Editing a minibinder against a Hyphomicrobiales transposase

The target is the Transposase IS116/IS110/IS902 C-terminal domain-containing protein from Hyphomicrobiales.

Target sequence: MARLSQVTGDLTVQKQRRSAAADAETIASLDEVIIVFKRQSRRLEGEIASLIDDDPLWACLDQAFRSLKGVASRTVARLIAELPEIGVLSNKAIAKLAGLAPIANDSGKRSGRRPVRGGRAGPRSILFLIARGVARYDPHFGAFHQRLQAAGKEKMVIRIALARKLLVVLNAKARDARKEFGNAT

Starting binder: DDDDERRVNKIVFFLRSKAIEKILAESGGDDDDDEIIERIREASEEVDEAVENGSLFEMLIRFLQ

Folding the sequences together gives this model.
């Protein structure tokens, strides 16, 4: 890390010297040095990218969510990126972040400071997608879905209820996975 | 490409997770949930902007320094 900061700073210095240089011999010499620093910068950036690709916390959460039926690995990856608070916050707080909580109306005092919004649009959409898949292939979620349909609930009410039920399950799975990760590290 | 998307997702996850850890450590337990949630949203929007303007990797490098 200190190495990349040093290389990047050195490259900036050499580019400034090049732009100020007047003679062709000096410019040519600086161009050779700039090429070396650019190559080193790209190499170090690749090393950082590889470190991110092998992030063990990500792998821990990804593994924890592999048990979800009817959900593609790409969709799990989007969930983890869009809702990194999973397993960290309470069920109530994470539902607010995901746009699945009722609009807060009891306080009134914060309405003047609070923007008009529900929550992040991305996490809610991903949770709706996952909940639809899980409801098709998981008997417990399927039975819950059928019960709401039999009760005559509106389609959007059912979507939200399924997503909330899913979120509680995912939050618990992630919390357990994070505890195991912390114990192993 | 799937490899590029996966890497972007992992960087986003890393940066957001670090921001959340910092916000919770600074709260001290006195802040209400709505205030903590607002701070988390603001930090996540900064990461989202970096994705949109192509500066996500630069943001990661600055954080790791």
């Amino acid at each position: 890390m200190a190495r990349l900061s040093q290389v990047t700073g050195d490259l900036t210095v050499q580019k400034q010297r090049r732009s100020a240089a007047a003679d062709a011999e000096t410019i040519a010499s600086l161009d050779e040095v700039i090429i070396v620093f650019k190559r080193q910068s790209r190499r170090l950036e690749g090393e950082i990218a590889s470190l991110i690709d092998d992030d063990p916390l990500w792998a821990c959460l990804d593994q924890a969510f592999r048990s979800l039926k009817g959900v593609a690995s790409r969709t799990v990856a989007r969930l983890i990126a869009e809702l990194p608070e999973i397993g960290v916050l309470s069920n109530k707080a994470i539902a607010k972040l995901a746009g699945l909580a009722p609009i807060a109306n009891d306080s009134g005092k914060r309405s003047g400071r609070r923007p008009v919004r529900g929550g992040r649009a991305g996490p809610r959409s991903i949770l709706f997608l996952i909940a639809r898949g899980v409801a098709r292939y998981d008997p417990h979620f399927g039975a819950f879905h059928q019960r709401l349909q039999a009760a005559g609930k509106e389609k959007m009410v059912i979507r939200i209820a399924l997503a909330r039920k899913l979120l509680v399950v995912l939050n618990a799975k992630a919390r357990d996975a994070r505890k195991e990760f912390g114990n192993a590290t | 490409d799937d490899d590029d998307e996966r890497r972007v997702n992992k960087i986003v996850f890393f940066l957001r997770s670090k921001a959340i850890e910092k916000i919770l450590a600074e709260s001290g337990g006195d802040d209400d949930d709505d205030e903590i949630i607002e701070r988390i949203r603001e930090a996540s929007e900064e990461v989202d902007e970096a994705v949109e303007n192509g500066s996500l990797f630069e943001m990661l490098i600055r954080f790791l320094q």

All structures and binding outcomes here are predicted by a model, and none is measured in an assay.

The first design, E5→V/D34→N/L60→K, is far less likely to bind than the starting binder, by the model. In the starting complex, binder E5 and D34 form salt bridges with target R74 and K96, and binder L60 rests against target I48 and I52. The variant cannot be placed reliably. It removes both acids and puts a charge at a hydrophobic contact, any of which could be responsible.

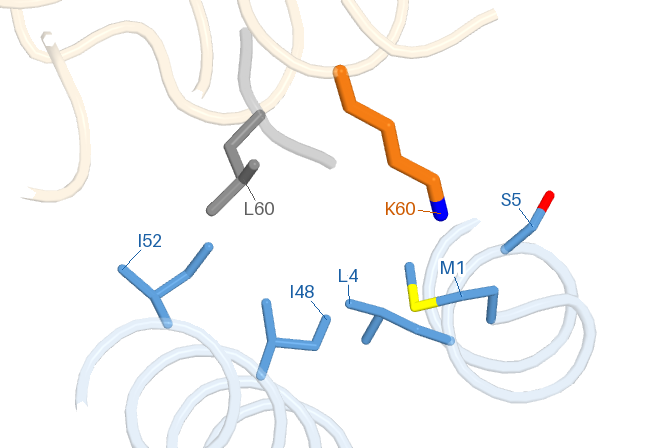
L60→K laid onto the earlier pose near target L4, I48 and I52, with the old side chain gray, the new one orange and target residues blue. The close-ups each come from a single predicted structure, whose polar contacts are dashed; the text goes by what most predictions agree on, which may be fewer bonds.

I11→V/F14→Y ranks about level with the parent sequence, still the starting binder, and is not kept. The shorter V11 only grazes target I52, while Y14 holds the contact F14 has with that residue. An aromatic ring with an added hydroxyl appears to be tolerated here.

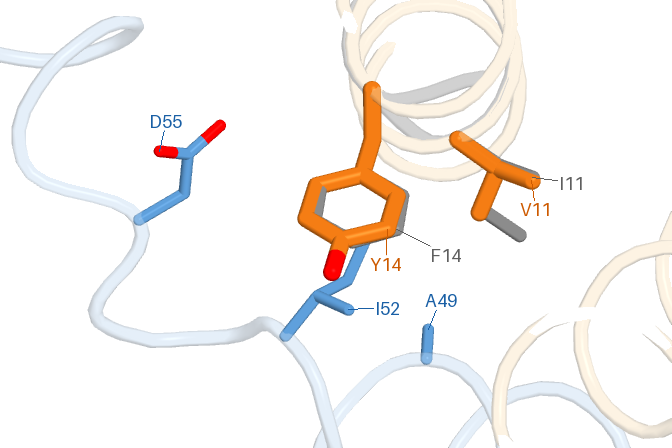
I11→V and F14→Y near target A49, I52 and D55, with the old binder laid onto the new pose.

I11→V/I40→D is strongly disfavored by the calculation. Binder I40 lies against target E85, L89 and L97. Aspartate gains a salt bridge to target R120, but leaves both leucines and sits beside the like charge of E85. Since I11→V is tolerated in the previous design, D40 is the likelier cause.

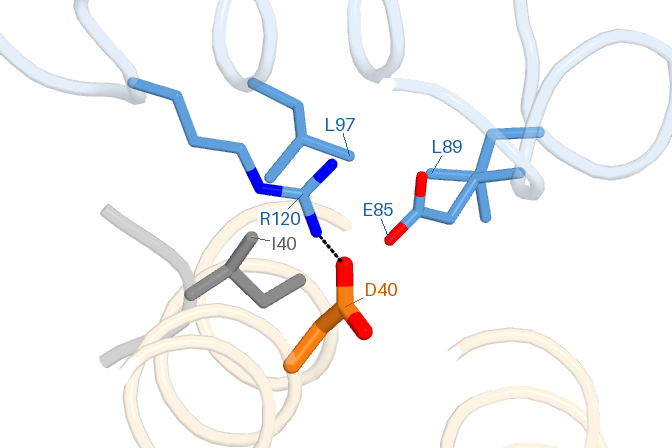
I40→D with target E85, L89, L97 and R120.

F13→N is predicted to impair binding severely. The binder's phenylalanine sits among target L57, W58, L61, I80 and P84, and with asparagine the model finds no dependable placement. This single edit suggests that a small polar amide cannot replace the ring in so hydrophobic a pocket.

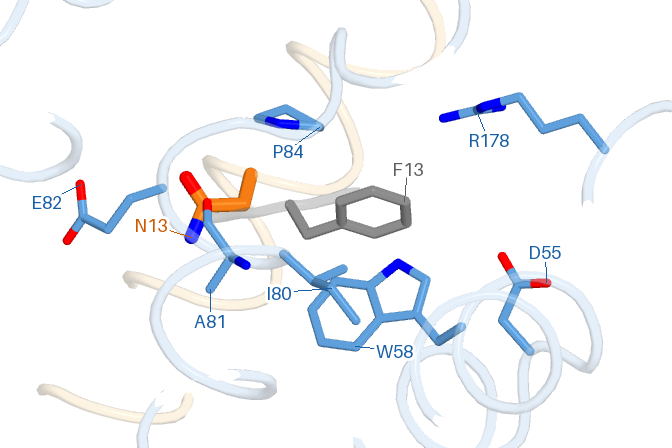
F13→N with surrounding target residues, including W58, I80 and P84.

R41→Y/I61→S ranks lower than the parent sequence. At binder position 41, a hydrogen bond to the backbone of target K96 gives way to a ring contact with target L97. S61 touches target I48 instead of L4, and binder F57 loses I48. The effects of the two edits cannot be separated.

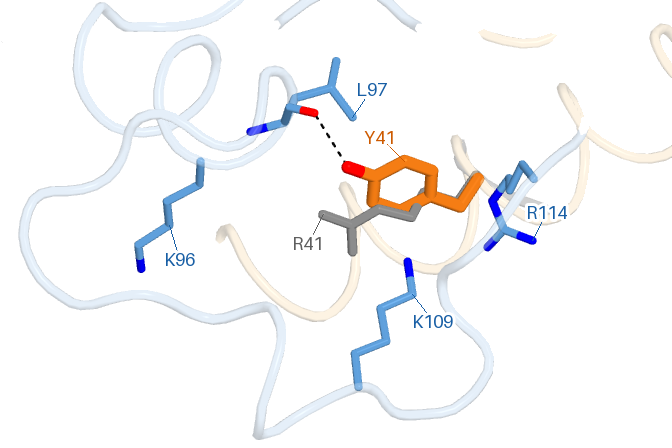
R41→Y near target K96 and L97, with the old binder laid onto the new pose.

I20→Y is predicted to improve binding and becomes the parent sequence. Like isoleucine, the tyrosine lies against target P84 and E85, but it also reaches V88 and hydrogen-bonds to R178 and the P84 backbone. A long ring with a polar tip probably suits this partly polar surface. Binder D31 also gains contacts with target L89 and S90.

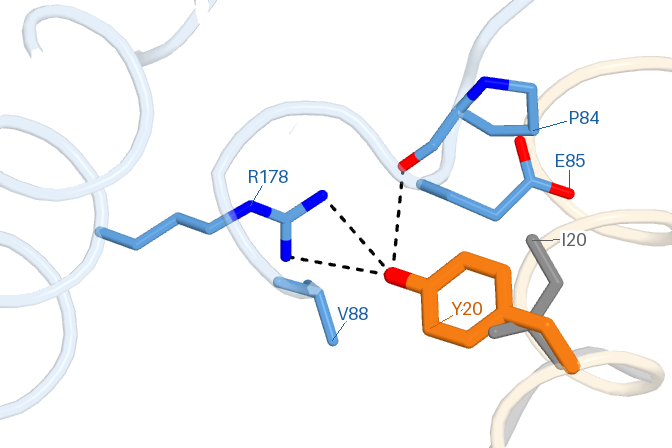
I20→Y with target P84, E85, V88 and R178.

K10→M/I37→E is computed to be highly unfavorable, and its position on the target is uncertain. In the parent sequence, binder K10 hydrogen-bonds to the backbone of target D53 and leans on W58, while binder I37 covers target A93 and L97. Methionine cannot donate that bond and glutamate brings charge to a nonpolar patch, so either may contribute.

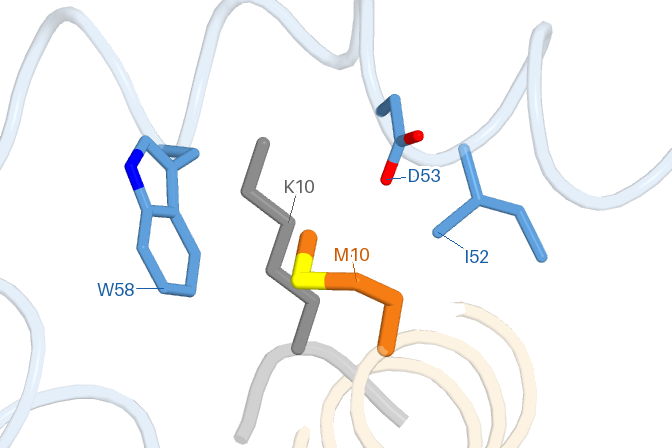
K10→M with target I52, D53 and W58.

By the model, N9→I/F14→V/D31→N is less likely to bind. Binder I9 keeps target W58 but loses A81 and the asparagine's hydrogen bond to R120. V14 still meets target I52, with a smaller side chain. N31 trades hydrogen bonds with target S90 for one to the V88 backbone. No one edit can be singled out.

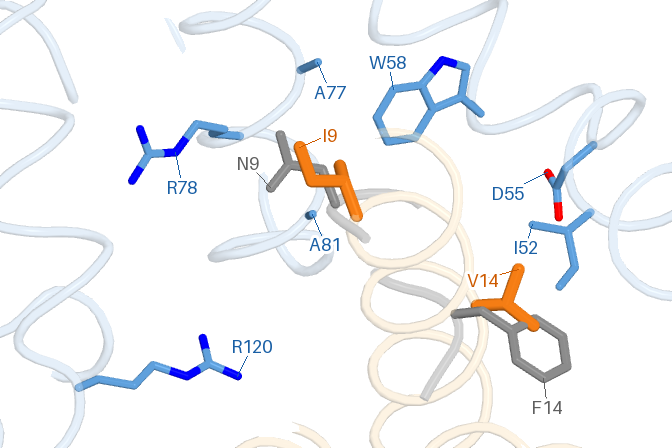
N9→I and F14→V near target I52, W58, A81 and R120.

E45→Y/E52→R/I61→V leaves the ranking essentially unchanged, and the parent sequence stays. Binder positions 45 and 52 at most brush the target loop around R117, before or after, and V61 retains the contact with target L4. Binder D31 loses contacts with target L89, S90 and A93 at no evident net cost.

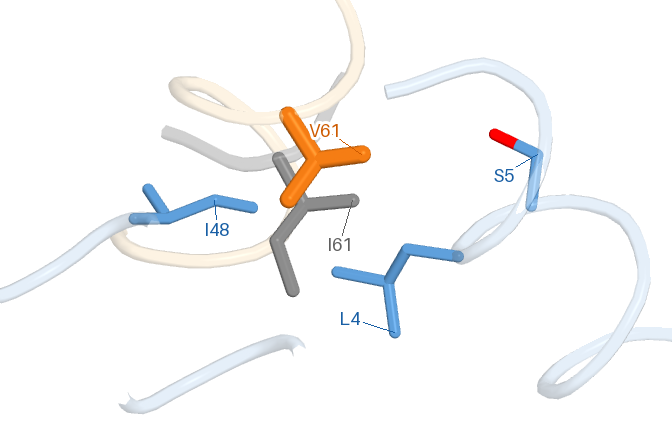
I61→V with target L4, S5 and I48.

The calculation heavily disfavors F13→H/L24→Y/F57→Y. Binder H13 keeps target W58, I80 and P84 but no longer reaches L57 or L61. Y24 adds target V88 to its L89 contact, and Y57 loses target I48. Given the F13→N result, the smaller, more polar ring at 13 is a plausible cause, though it is not isolated.

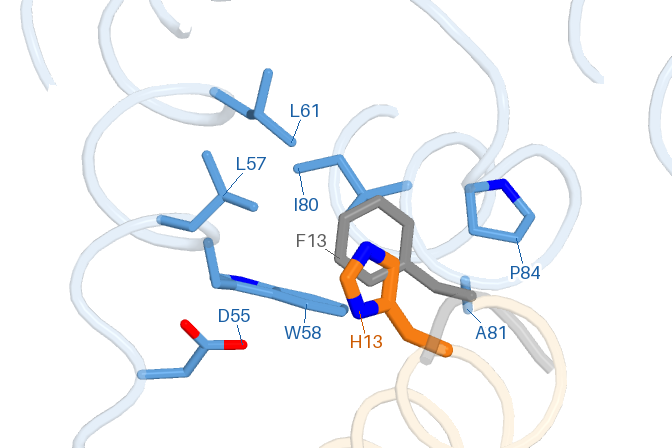
F13→H with target residues including L57, W58, L61, I80 and P84.

R7→K/K10→W/S17→A ranks far lower. Binder K7 loses the arginine's contact with target A49 and its salt bridge to D53. W10 meets target I52, D55 and W58 but drops the hydrogen bond to the D53 backbone, while position 17 stays marginal. Binder F13 also loses target L61, so the bulky indole may disturb how the first helix sits.

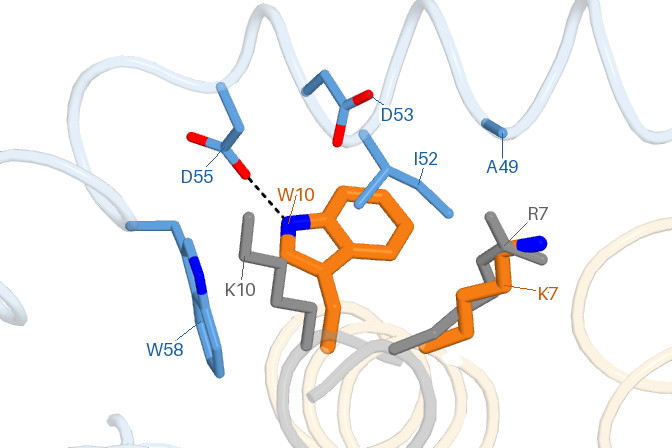
R7→K and K10→W with target A49, I52, D53, D55 and W58.

R6→K/D31→M is computed to be unfavorable. Neither residue at binder position 6 holds a steady contact. M31 gives up the aspartate's hydrogen bonds to target S90 and its contacts with L89 and A93, and binder L24 loses L89 too. This may explain the drop, although E45→Y/E52→R/I61→V sheds several of those contacts and holds its rank.

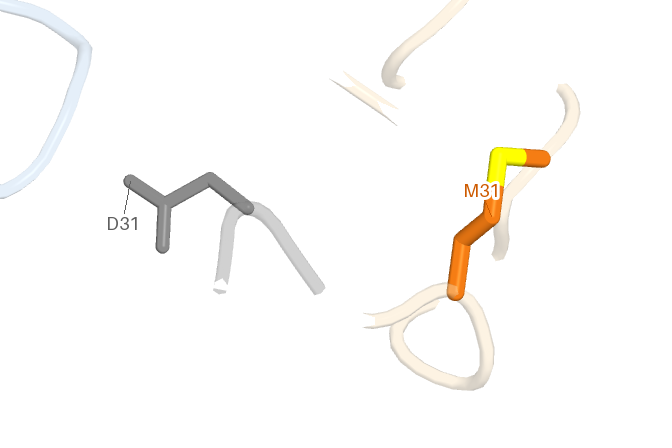
D31→M with the old binder laid onto the new pose and no target residue close enough to draw.

V8→Y/F13→S/F57→Y is much less likely to bind, according to the model. Of the target pocket, binder S13 retains only W58 and I80. Y8 finds no lasting partner, and Y57 shifts from target E45 and I48 to M1 and L4. An underfilled pocket would fit the other results at position 13, but the accompanying edits may add to the loss.

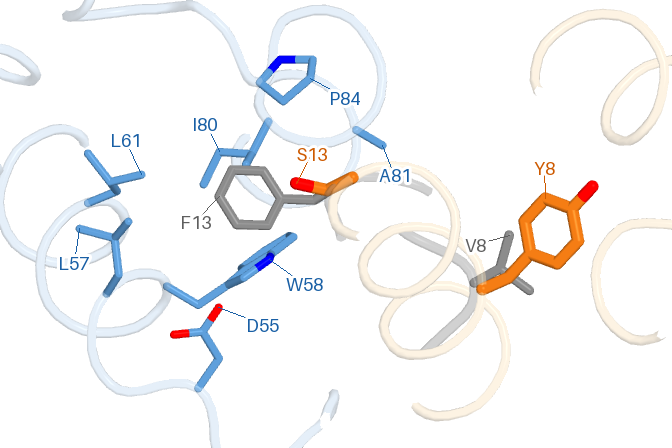
V8→Y and F13→S with target residues including L57, W58, L61 and I80.

K10→R/I61→E is favored by the calculation and is carried forward as the parent sequence. Binder R10 preserves the hydrogen bond to the target D53 backbone and the W58 contact. E61 keeps target L4, adds A2 and I48, and hydrogen-bonds to the backbone of R3, L4 and S5. A carboxylate suits the free amide groups at the start of a helix, so capping is a plausible source of the gain, though the two edits appear only together.

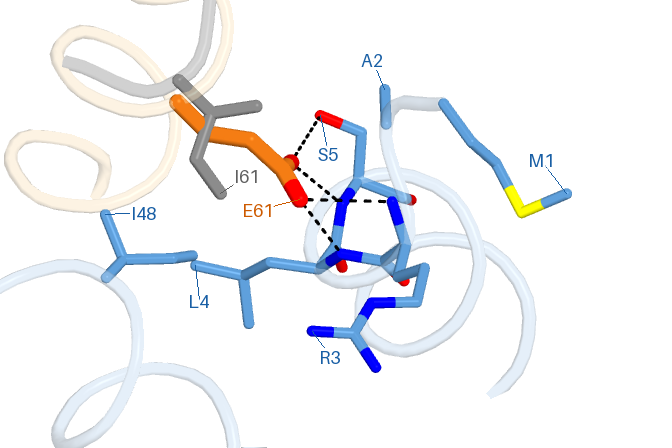
I61→E with target A2, R3, L4, S5 and I48, with the old binder laid onto the new pose.

D33→E makes no clear difference to predicted binding and is not retained. Binder D33 has no steady partner, whereas the longer glutamate reaches target S90 and A93. Binder D31 loses contacts with those same residues, so the loop seems merely to exchange one acid's contacts for another's.

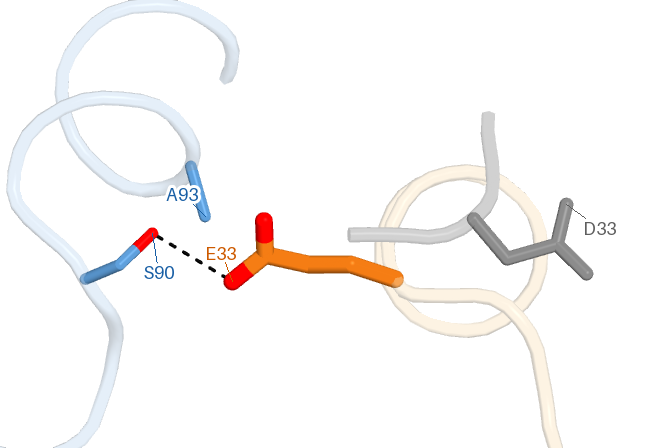
D33→E with target S90 and A93.

V8→T/I11→A/S17→T ranks higher and replaces the parent sequence. Binder T8 and A11 have only slight contact with target R120 and I52, respectively, less than the residues they replace. T17 skims target L57 and P84, and binder D48 now sits near the like charge of target E82. These contacts do not explain the gain.

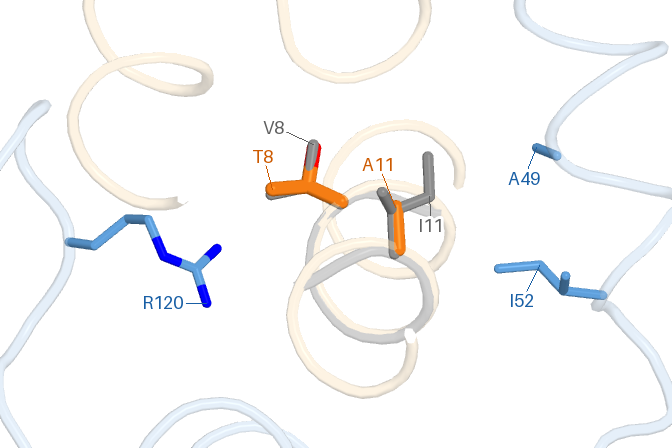
V8→T and I11→A with target A49, I52 and R120.

This last design is the best overall, combining V8→T/K10→R/I11→A/S17→T/I20→Y/I61→E. It ranks far above the starting binder, and the model is confident in its interface.

Final binder: DDDDERRTNRAVFFLRTKAYEKILAESGGDDDDDEIIERIREASEEVDEAVENGSLFEMLERFLQ

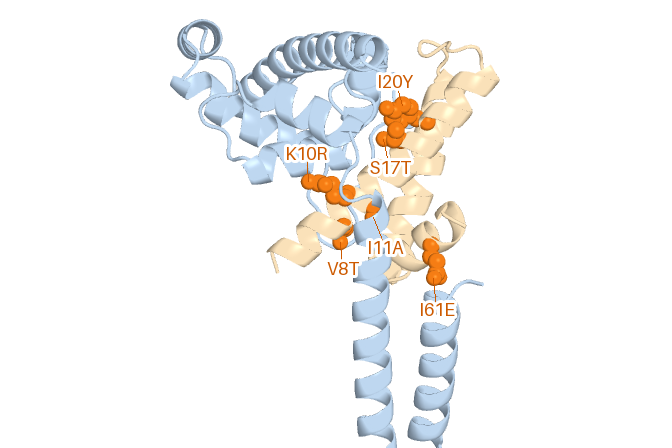
The final complex, with the target pale blue, the binder pale orange and side chains that differ from the start as orange spheres.

For this target, the predictions favor a large hydrophobic ring at binder position 13, filling the pocket of target L57, W58, L61, I80 and P84, and a tyrosine at 20 that reaches target R178 and the P84 backbone. These have the clearest support, from single edits. Combined edits point to a long, basic hydrogen-bond donor at 10 for the target D53 backbone, and a glutamate at 61 for the target's N-terminal backbone.

Less directly, the predictions favor nonpolar side chains at binder 37 and 40 against target L97 and at 60 against target I48 and I52, with an aromatic at 14 beside I52. The best design also keeps binder acids facing target R74, S90 and K96, while binder position 11 can be small. The changes to avoid, by the model, are small or polar residues at 13 and, with less certainty, charges at 37, 40 or 60, or methionine or tryptophan at 10.